Nanobody edits against a PerC family transcriptional regulator

The target is a PerC family transcriptional regulator from Pectobacteriaceae, and the chain used may be only one domain of it. The binder is a nanobody (VHH). Residues are numbered sequentially along each chain as shown.

Target sequence: MIIDEIKLAETLEKKHLWRRAARQWLVVFDQLVDAESRHRAAMRRQICLRRSTSQSVCYSGLNEHHLHAEGWHQ

Starting binder, the first parent: EVQLVESGGGLVQAGGSLRLSCAASGSTSGRVISRWYRQAPGKQRELVASISSGGSTDYVDSVKGRFTISRDNAENTLYLQMNSLKPEDTAVYYCWDFILGFYSREYWGQGTQVTVSS

Modelled complex:
Amino acid sequence: MIIDEIKLAETLEKKHLWRRAARQWLVVFDQLVDAESRHRAAMRRQICLRRSTSQSVCYSGLNEHHLHAEGWHQ
Amino acid sequence: EVQLVESGGGLVQAGGSLRLSCAASGSTSGRVISRWYRQAPGKQRELVASISSGGSTDYVDSVKGRFTISRDNAENTLYLQMNSLKPEDTAVYYCWDFILGFYSREYWGQGTQVTVSS
Repeated sequence: MIIDEIKLAETLEKKHLWRRAARQWLVVFDQLVDAESRHRAAMRRQICLRRSTSQSVCYSGLNEHHLHAEGWHQ
Repeated sequence: EVQLVESGGGLVQAGGSLRLSCAASGSTSGRVISRWYRQAPGKQRELVASISSGGSTDYVDSVKGRFTISRDNAENTLYLQMNSLKPEDTAVYYCWDFILGFYSREYWGQGTQVTVSS
């Protein structure tokens, strides 16, 4: 049901699972037929992707020092 | 803010018909799905019919072929045409909207009484 898909996307956002939330908003977008609700789903997805990038950069900085110390860096 | 107001309920004999209306006020942009629910005395509220923003409809088995959900977008009004009414259709009928705005939100009407006498 479209309602369950929307509620799942919002739950994933509340849990800060941004990449999963972005994927779920795409599922929602594909099921919607009217332009306004599709626009809103697309905007929610973009917000989630931006937050995922910010979160990843923070952790990536720490992980890059660990992961790349043995193989490469730069 | 969306407000939903039902009308068209009343007392009718078994086999009769009623048409329920639900007028929406406020912005309904982003409406995803509309529904009619009903609640009989001493029972839980149950889904009766749904209509998506794309016009796809669905019904509980007990009303299939007797009830028809429709929407007039120009009047921003949801309808339930109820034919071949039975005493077991007696309930308070509620309209319901699910709207994807900044957040998703559910909106409920106040309900309208339908009483079907034998």

All structures and outcomes below were computed by a structure prediction model, not measured, and may not reflect real binding.

1. The first candidate carried three edits to the parent: G30T in CDR1, and F102Q and S104N in CDR3. G30 had only grazed the target's E36, S37 and R40. F102 had made a hydrogen bond to the target's R44 through its backbone, and S104 had hydrogen-bonded to the target's E10 through both backbone and side chain. Together the edits were predicted to impair binding badly, and the parent was kept. The model no longer settled on a placement for the binder, so no new contacts could be read. Bulkier side chains at 30 and 104 may have crowded a close fit, but the three effects could not be separated.

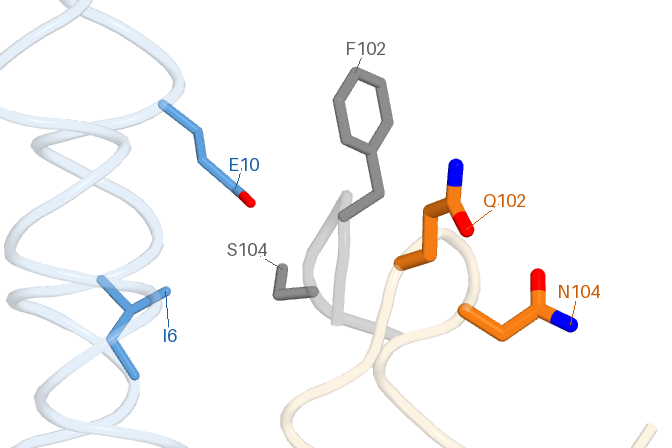
Close-up of S104N and F102Q laid onto the earlier design's pose, with the old side chains in gray, the new ones in orange and the target's I6 and E10 in blue. Each close-up shows one of several predicted models, with close polar atoms joined by dashes; the text goes by what most predictions agree on, which may be fewer bonds.

2. The next candidate combined V32I in CDR1 with E106A in CDR3. V32 had sat against the target's I2, I6 and L32, a greasy patch, while E106 had no steady contact with the target. Predicted binding was essentially unchanged, and the parent stayed in place. I32 rested on the same three target residues, and A106 still touched nothing steadily; the binder's L100 lost its contact with the target's R40. Isoleucine is only slightly larger than valine and just as hydrophobic, which probably explains why the patch accepted it.

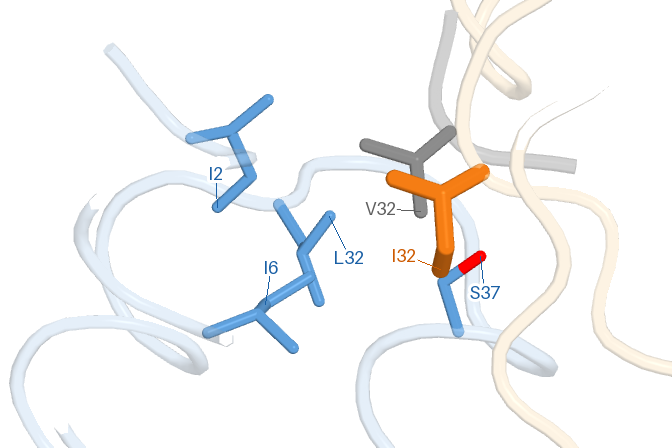
Close-up of V32I, with the target's I2, I6, L32 and S37 drawn.

3. Two CDR3 edits came together here: L100H and E106L. L100 had lain against the target's W25 and R40 and also made a backbone hydrogen bond to R40. E106 had no steady contact. The candidate was predicted to bind much more weakly, and neither edit was kept. The binder's placement became uncertain, leaving no contacts to compare. Histidine is more polar than leucine and may suit the surface of W25 less well, though E106L could have contributed too.

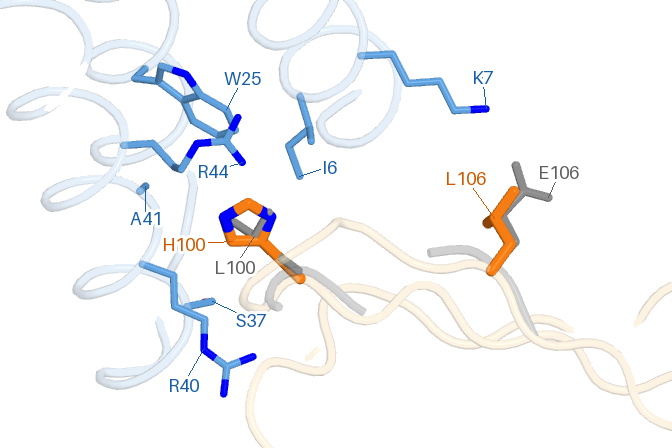
Close-up of L100H and E106L laid onto the earlier design's pose, with the target's I6, K7, W25, S37, R40, A41 and R44 drawn.

4. This candidate had a single edit, I99F, in CDR3. I99 had made no steady contact with the target. The modelled interaction got weaker, and the parent was retained. F99 made no steady contact either, while the neighboring L100 gained one with the target's A41. The contacts do not explain the loss; the larger aromatic ring may have disturbed the shape of the loop itself.

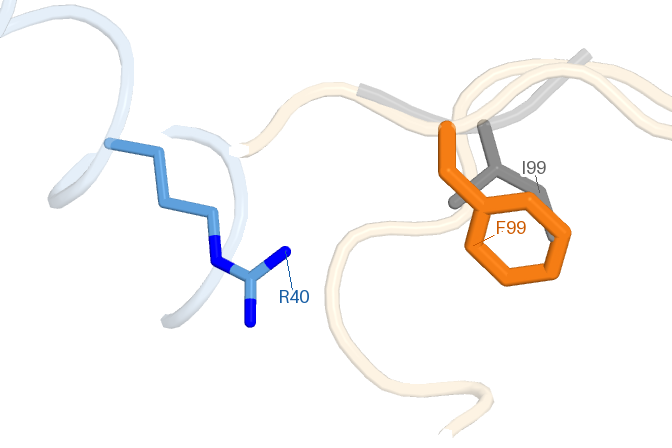
Close-up of I99F, with the target's R40 drawn.

5. S53T, in CDR2, was tried alone. S53 had lightly met D34, which lies in a loop of the target. The edit was predicted to destabilize the complex, so the parent kept its serine. T53 actually pressed more fully against D34, and L100 again gained contact with the target's A41. More contact came with a poorer prediction, and the listed contacts do not say why.

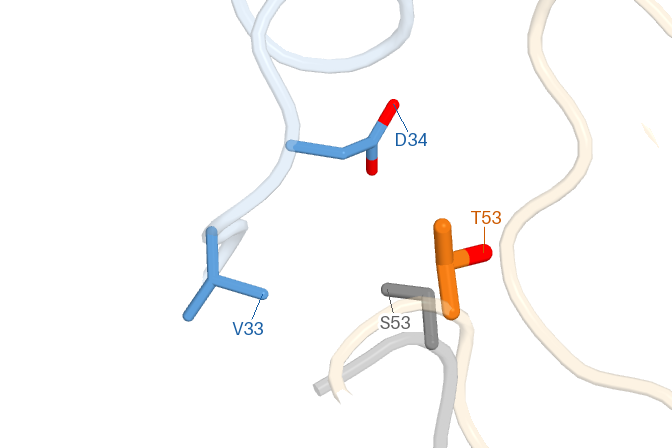
Close-up of S53T, with the target's V33 and D34 drawn.

6. G101W and S104K were introduced together in CDR3. G101 had skimmed the target's R40, and S104 had its backbone and side-chain hydrogen bonds to the target's E10. Predicted binding was sharply reduced, and the parent was not replaced. No reliable arrangement emerged for either new residue. Both side chains are far larger than the ones they replaced, so crowding is a reasonable guess, but the pair leaves their separate effects unknown.

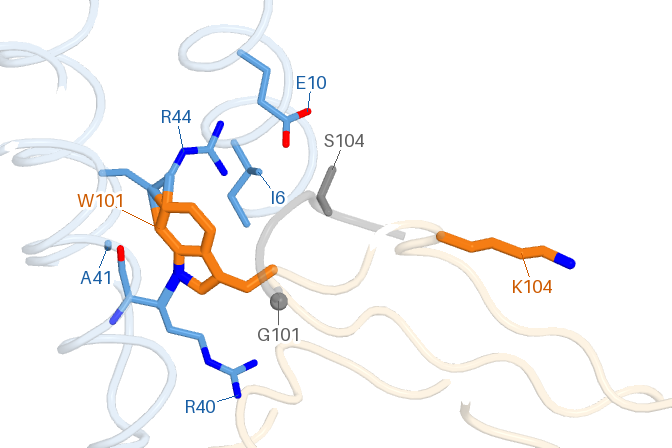
Close-up of G101W and S104K, with the target's I6, E10, R40, A41 and R44 drawn.

7. The only edit in this candidate was R35N, at the end of CDR1. R35 had made slight contact with the target's M1 and I3. Although the edit stood alone, it was predicted to impair binding severely, and R35 was retained. The model lost its firm placement of the binder. So large a drop is more than those light contacts would suggest; the shorter, uncharged asparagine may have upset the binder's own structure.

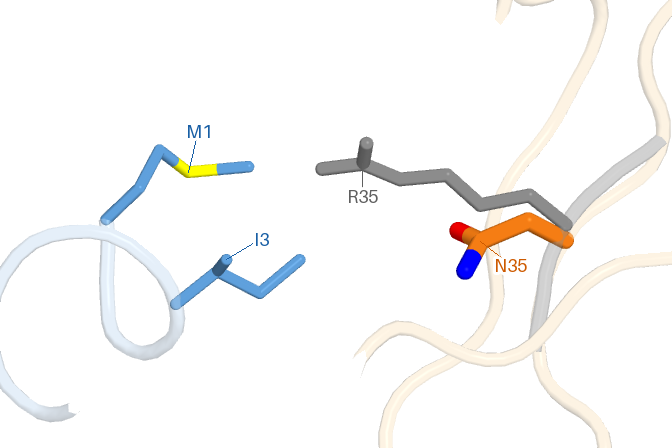
Close-up of R35N laid onto the earlier design's pose, with the target's M1 and I3 drawn.

8. S53G in CDR2 was paired with F102D in CDR3. S53 had touched the target's D34 lightly, and F102 had reached the target's R44 through a backbone hydrogen bond. This candidate was predicted to bind more tightly, so both edits were carried forward in a new parent. G53 lay lightly against the target's V33 and D34. D102 gave up the backbone bond but sat near R40 and R44, and L100 gained contact with A41. An acidic side chain beside two arginines is a plausible source of the gain, though S53G may share in it.

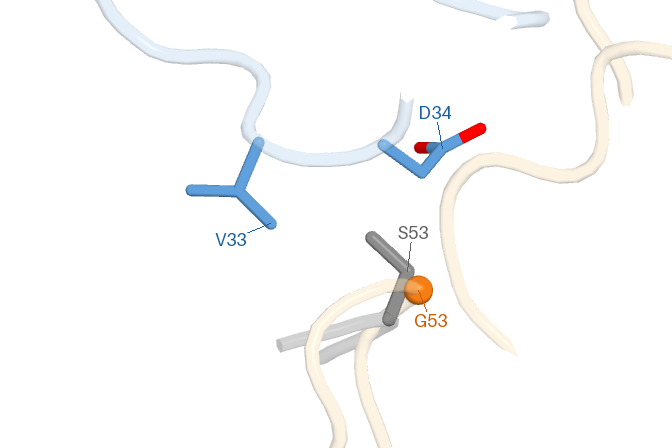
Close-up of S53G, with the target's V33 and D34 drawn.

9. Three edits were made to the new parent: G30S in CDR1, G53Y in CDR2 and S104R in CDR3. G30 had brushed the target's E36, S37 and R40, and G53 had brushed V33 and D34. S104 now had side-chain hydrogen bonds to K7 and E10 as well as its backbone bond to E10. The candidate was predicted to destabilize the complex strongly, and none of the edits was adopted. Its placement on the target was no longer dependable. All three new side chains are larger, which may have forced close surfaces apart, but no single edit can be blamed.

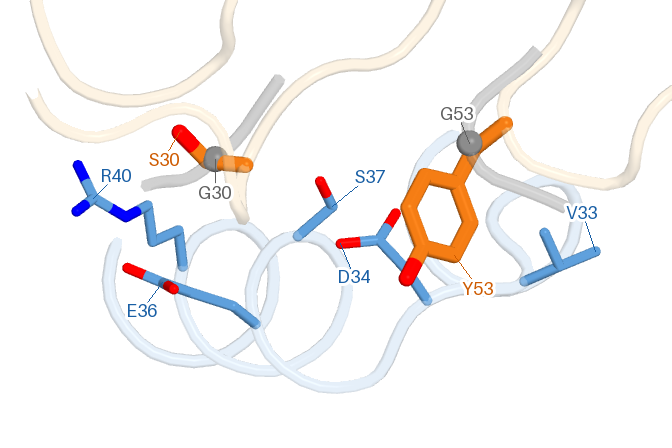
Close-up of G30S and G53Y, with the target's V33, D34, E36, S37 and R40 drawn.

10. S104A was tested by itself in CDR3. S104 had held the target's K7 and E10 with side-chain hydrogen bonds and E10 with a backbone one. Without the serine side chain, predicted binding was reduced, and the parent remained. A104 kept the backbone bond to E10 but lost the side-chain bonds, and the binder's F98 lost its contact with K7. Alanine cannot form side-chain hydrogen bonds, which probably accounts for at least part of the decline.

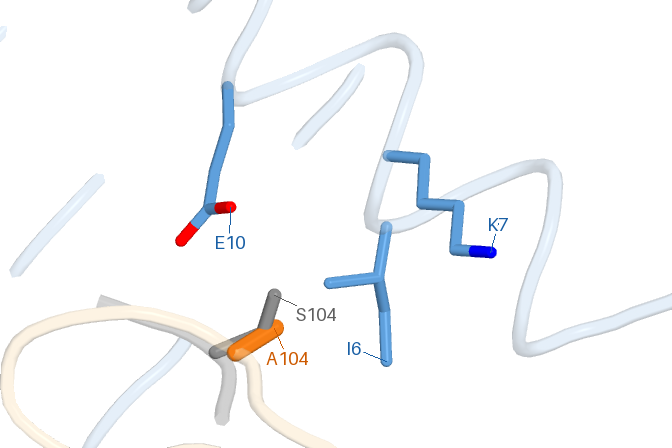
Close-up of S104A, with the target's I6, K7 and E10 drawn.

11. This candidate joined G53S in CDR2, restoring the original serine, with D102Y in CDR3. G53 had rested lightly near the target's V33 and D34, and D102 near R40 and R44. It was predicted to bind more weakly, and the parent was unchanged. S53 touched the same two residues. Y102 and G101 both made backbone hydrogen bonds to R44, but S29 lost its bond to E36, S104 its bond to K7, and F98 its contact with K7. Replacing the acid near the two arginines with an uncharged ring may have cost favorable charge, though G53S was changed at the same time.

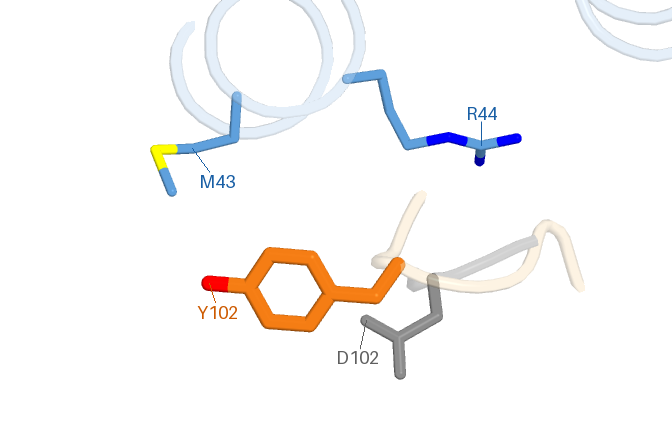
Close-up of D102Y, with the target's M43 and R44 drawn.

12. G101L was the sole edit, in CDR3. G101 had made only a glancing contact with the target's R40. With leucine there, predicted binding was improved, and L101 passed into a new parent. The contact with R40 stayed just as light, and S29 lost its hydrogen bond to the target's E36. The contacts do not explain the gain; leucine is less flexible than glycine and may have steadied the loop.

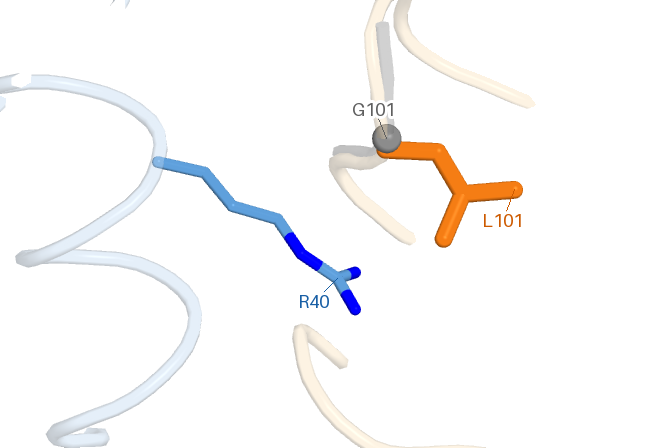
Close-up of G101L, with the target's R40 drawn.

13. Three CDR1 edits arrived together: S29L, V32I and S34T. S29 had lain against the target's E36 and hydrogen-bonded to R40 through backbone and side chain. V32 had covered I2, I6 and L32, and S34 had no steady contact. The combination was predicted to stabilize the complex, and all three edits joined the parent. L29 gave up every steady contact, and T34 made none, but I32 added S37 to its hydrophobic neighbors. The binder's R31 now formed a salt bridge with the target's D34 and also lay against E36. That new pairing of opposite charges is a likely contributor, but the edits were not tested separately.

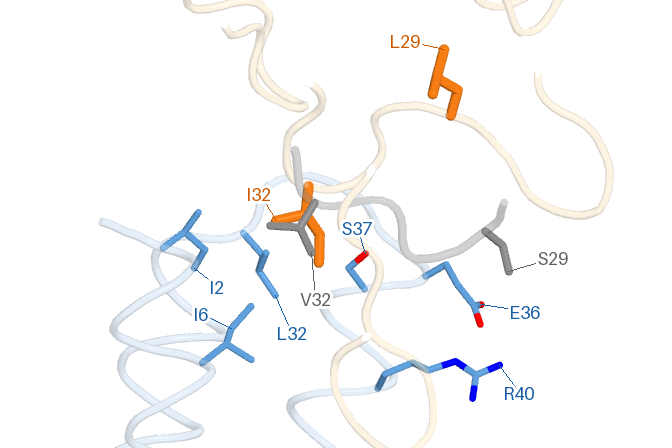
Close-up of V32I and S29L, with the target's I2, I6, L32, E36, S37 and R40 drawn.

14. I32Y in CDR1 was combined with L100A in CDR3. I32 had nestled against the target's I2, I6, L32 and S37, and L100 against W25, R40 and A41. The modelled interaction became much weaker, and the parent held. Neither residue could be placed with assurance. Tyrosine is bulkier and more polar than isoleucine, and alanine covers far less surface than leucine, so either change could have harmed the fit.

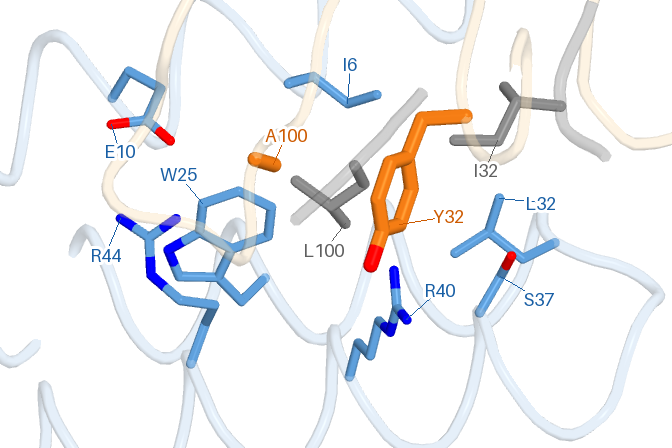
Close-up of I32Y and L100A, with the target's I6, E10, W25, L32, S37, R40 and R44 drawn.

15. L29K in CDR1 came with L101G and S104A in CDR3. L29 had no steady contact, L101 skimmed the target's R40, and S104 held K7 and E10 through its side chain and E10 through its backbone. The candidate was predicted to bind far more weakly, and the parent was left as it was. K29 lay against E36, and D102 gained a backbone hydrogen bond to R44. However, R31 lost its salt bridge with D34 and its contact with E36, and A104 kept only the backbone bond to E10. Two positive side chains near the same acidic patch may have competed, but the other edits could also have contributed.

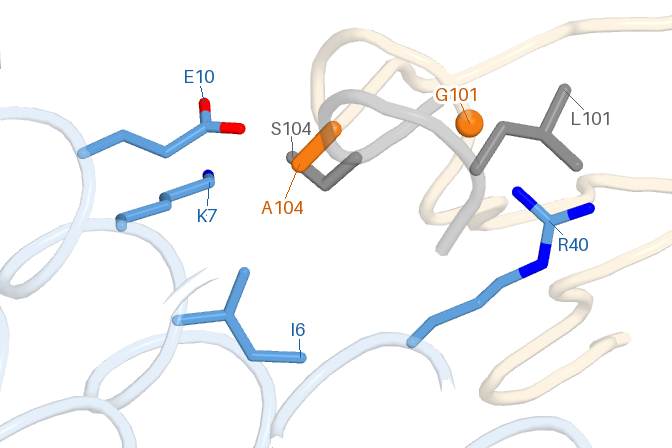
Close-up of S104A and L101G, with the target's I6, K7, E10 and R40 drawn.

16. The edits here were R31S and I32Q in CDR1 and Y103W in CDR3. R31 had paired with the target's D34 in a salt bridge and lain against E36; I32 had covered I2, I6, L32 and S37; Y103 had only skirted E10. The set was predicted to impair binding greatly, and the parent was not altered. No trustworthy contacts remained. Serine cannot supply arginine's charge, and glutamine is a polar substitute in a greasy patch, so both CDR1 changes are suspects, with Y103W not excluded.

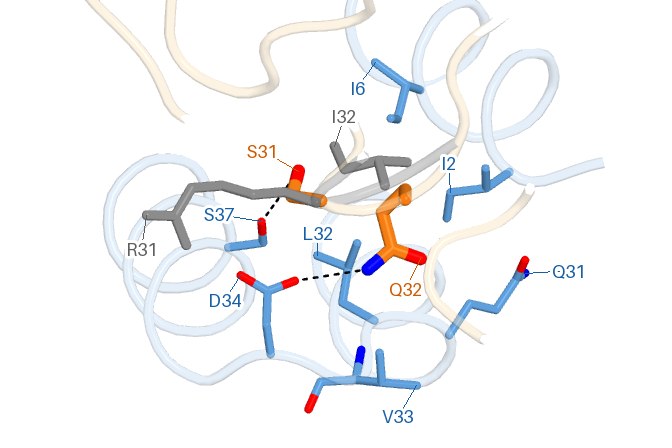
Close-up of I32Q and R31S, with the target's I2, I6, Q31, L32, V33, D34 and S37 drawn.

17. D102L was made alone in CDR3. D102 had sat lightly near the target's R40 and R44. Predicted binding was reduced, and the aspartate was kept. L102 stayed close to the same two arginines, with equally light contact. Since the neighbors did not change, the loss of negative charge beside them is the likeliest reason.

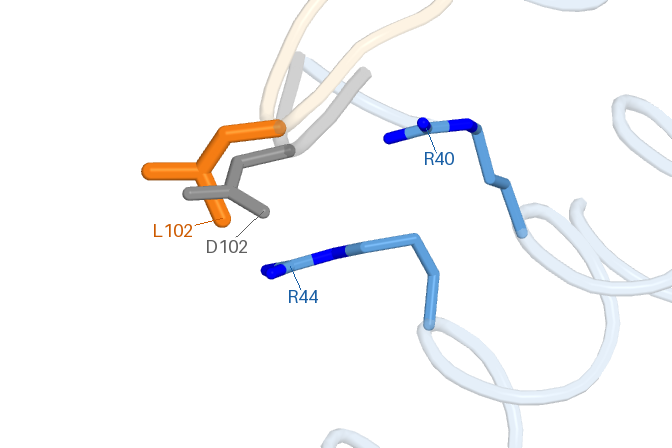
Close-up of D102L, with the target's R40 and R44 drawn.

The best design overall was therefore the parent established by candidate 13. It carries S29L, V32I, S34T, S53G, G101L and F102D relative to the start, and is predicted to bind far more tightly than the starting binder.

Final binder sequence: EVQLVESGGGLVQAGGSLRLSCAASGSTLGRIITRWYRQAPGKQRELVASISGGGSTDYVDSVKGRFTISRDNAENTLYLQMNSLKPEDTAVYYCWDFILLDYSREYWGQGTQVTVSS

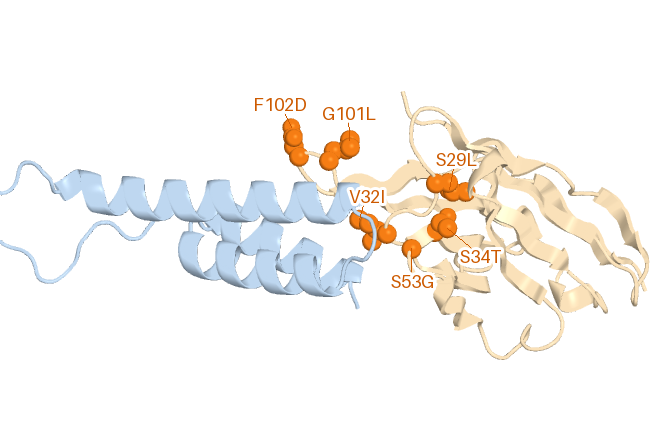
The whole final complex, with the target in pale blue, the binder in pale orange and the side chains that differ from the start shown as orange spheres.

What the predictions favor is a binder that covers the target's greasy surface and answers its charges. Position 32 suits a compact aliphatic side chain against I2, I6 and L32: valine and isoleucine both served, while tyrosine and glutamine appeared only in combinations that failed badly in the model. L100 fills a similar role against W25, R40 and A41, and histidine and alanine there had the same fate, again alongside other edits. I33, W96 and F98 supply further hydrophobic contact around I3, but were never edited.

For charge, the predictions favor an acid at 102 near R40 and R44, with D102L the clearest evidence, and an arginine at 31 facing D34 and E36, although no edit isolated R31. Position 104 favors a small side chain that can hydrogen-bond to K7 and E10. Alanine alone weakened the prediction, and asparagine, lysine and arginine did poorly in company.

Some preferences lack a contact-based explanation: leucine over glycine at 101, arginine over asparagine at 35, and isoleucine over phenylalanine at 99. At 53, threonine was unfavorable alone, while glycine came in with a helpful pair. Larger residues at 30 were seen only in failing combinations, so keeping glycine is the cautious choice. Above all, the predictions advise against polar groups in the greasy patch, lost charge pairs, and bulk where the surfaces run close.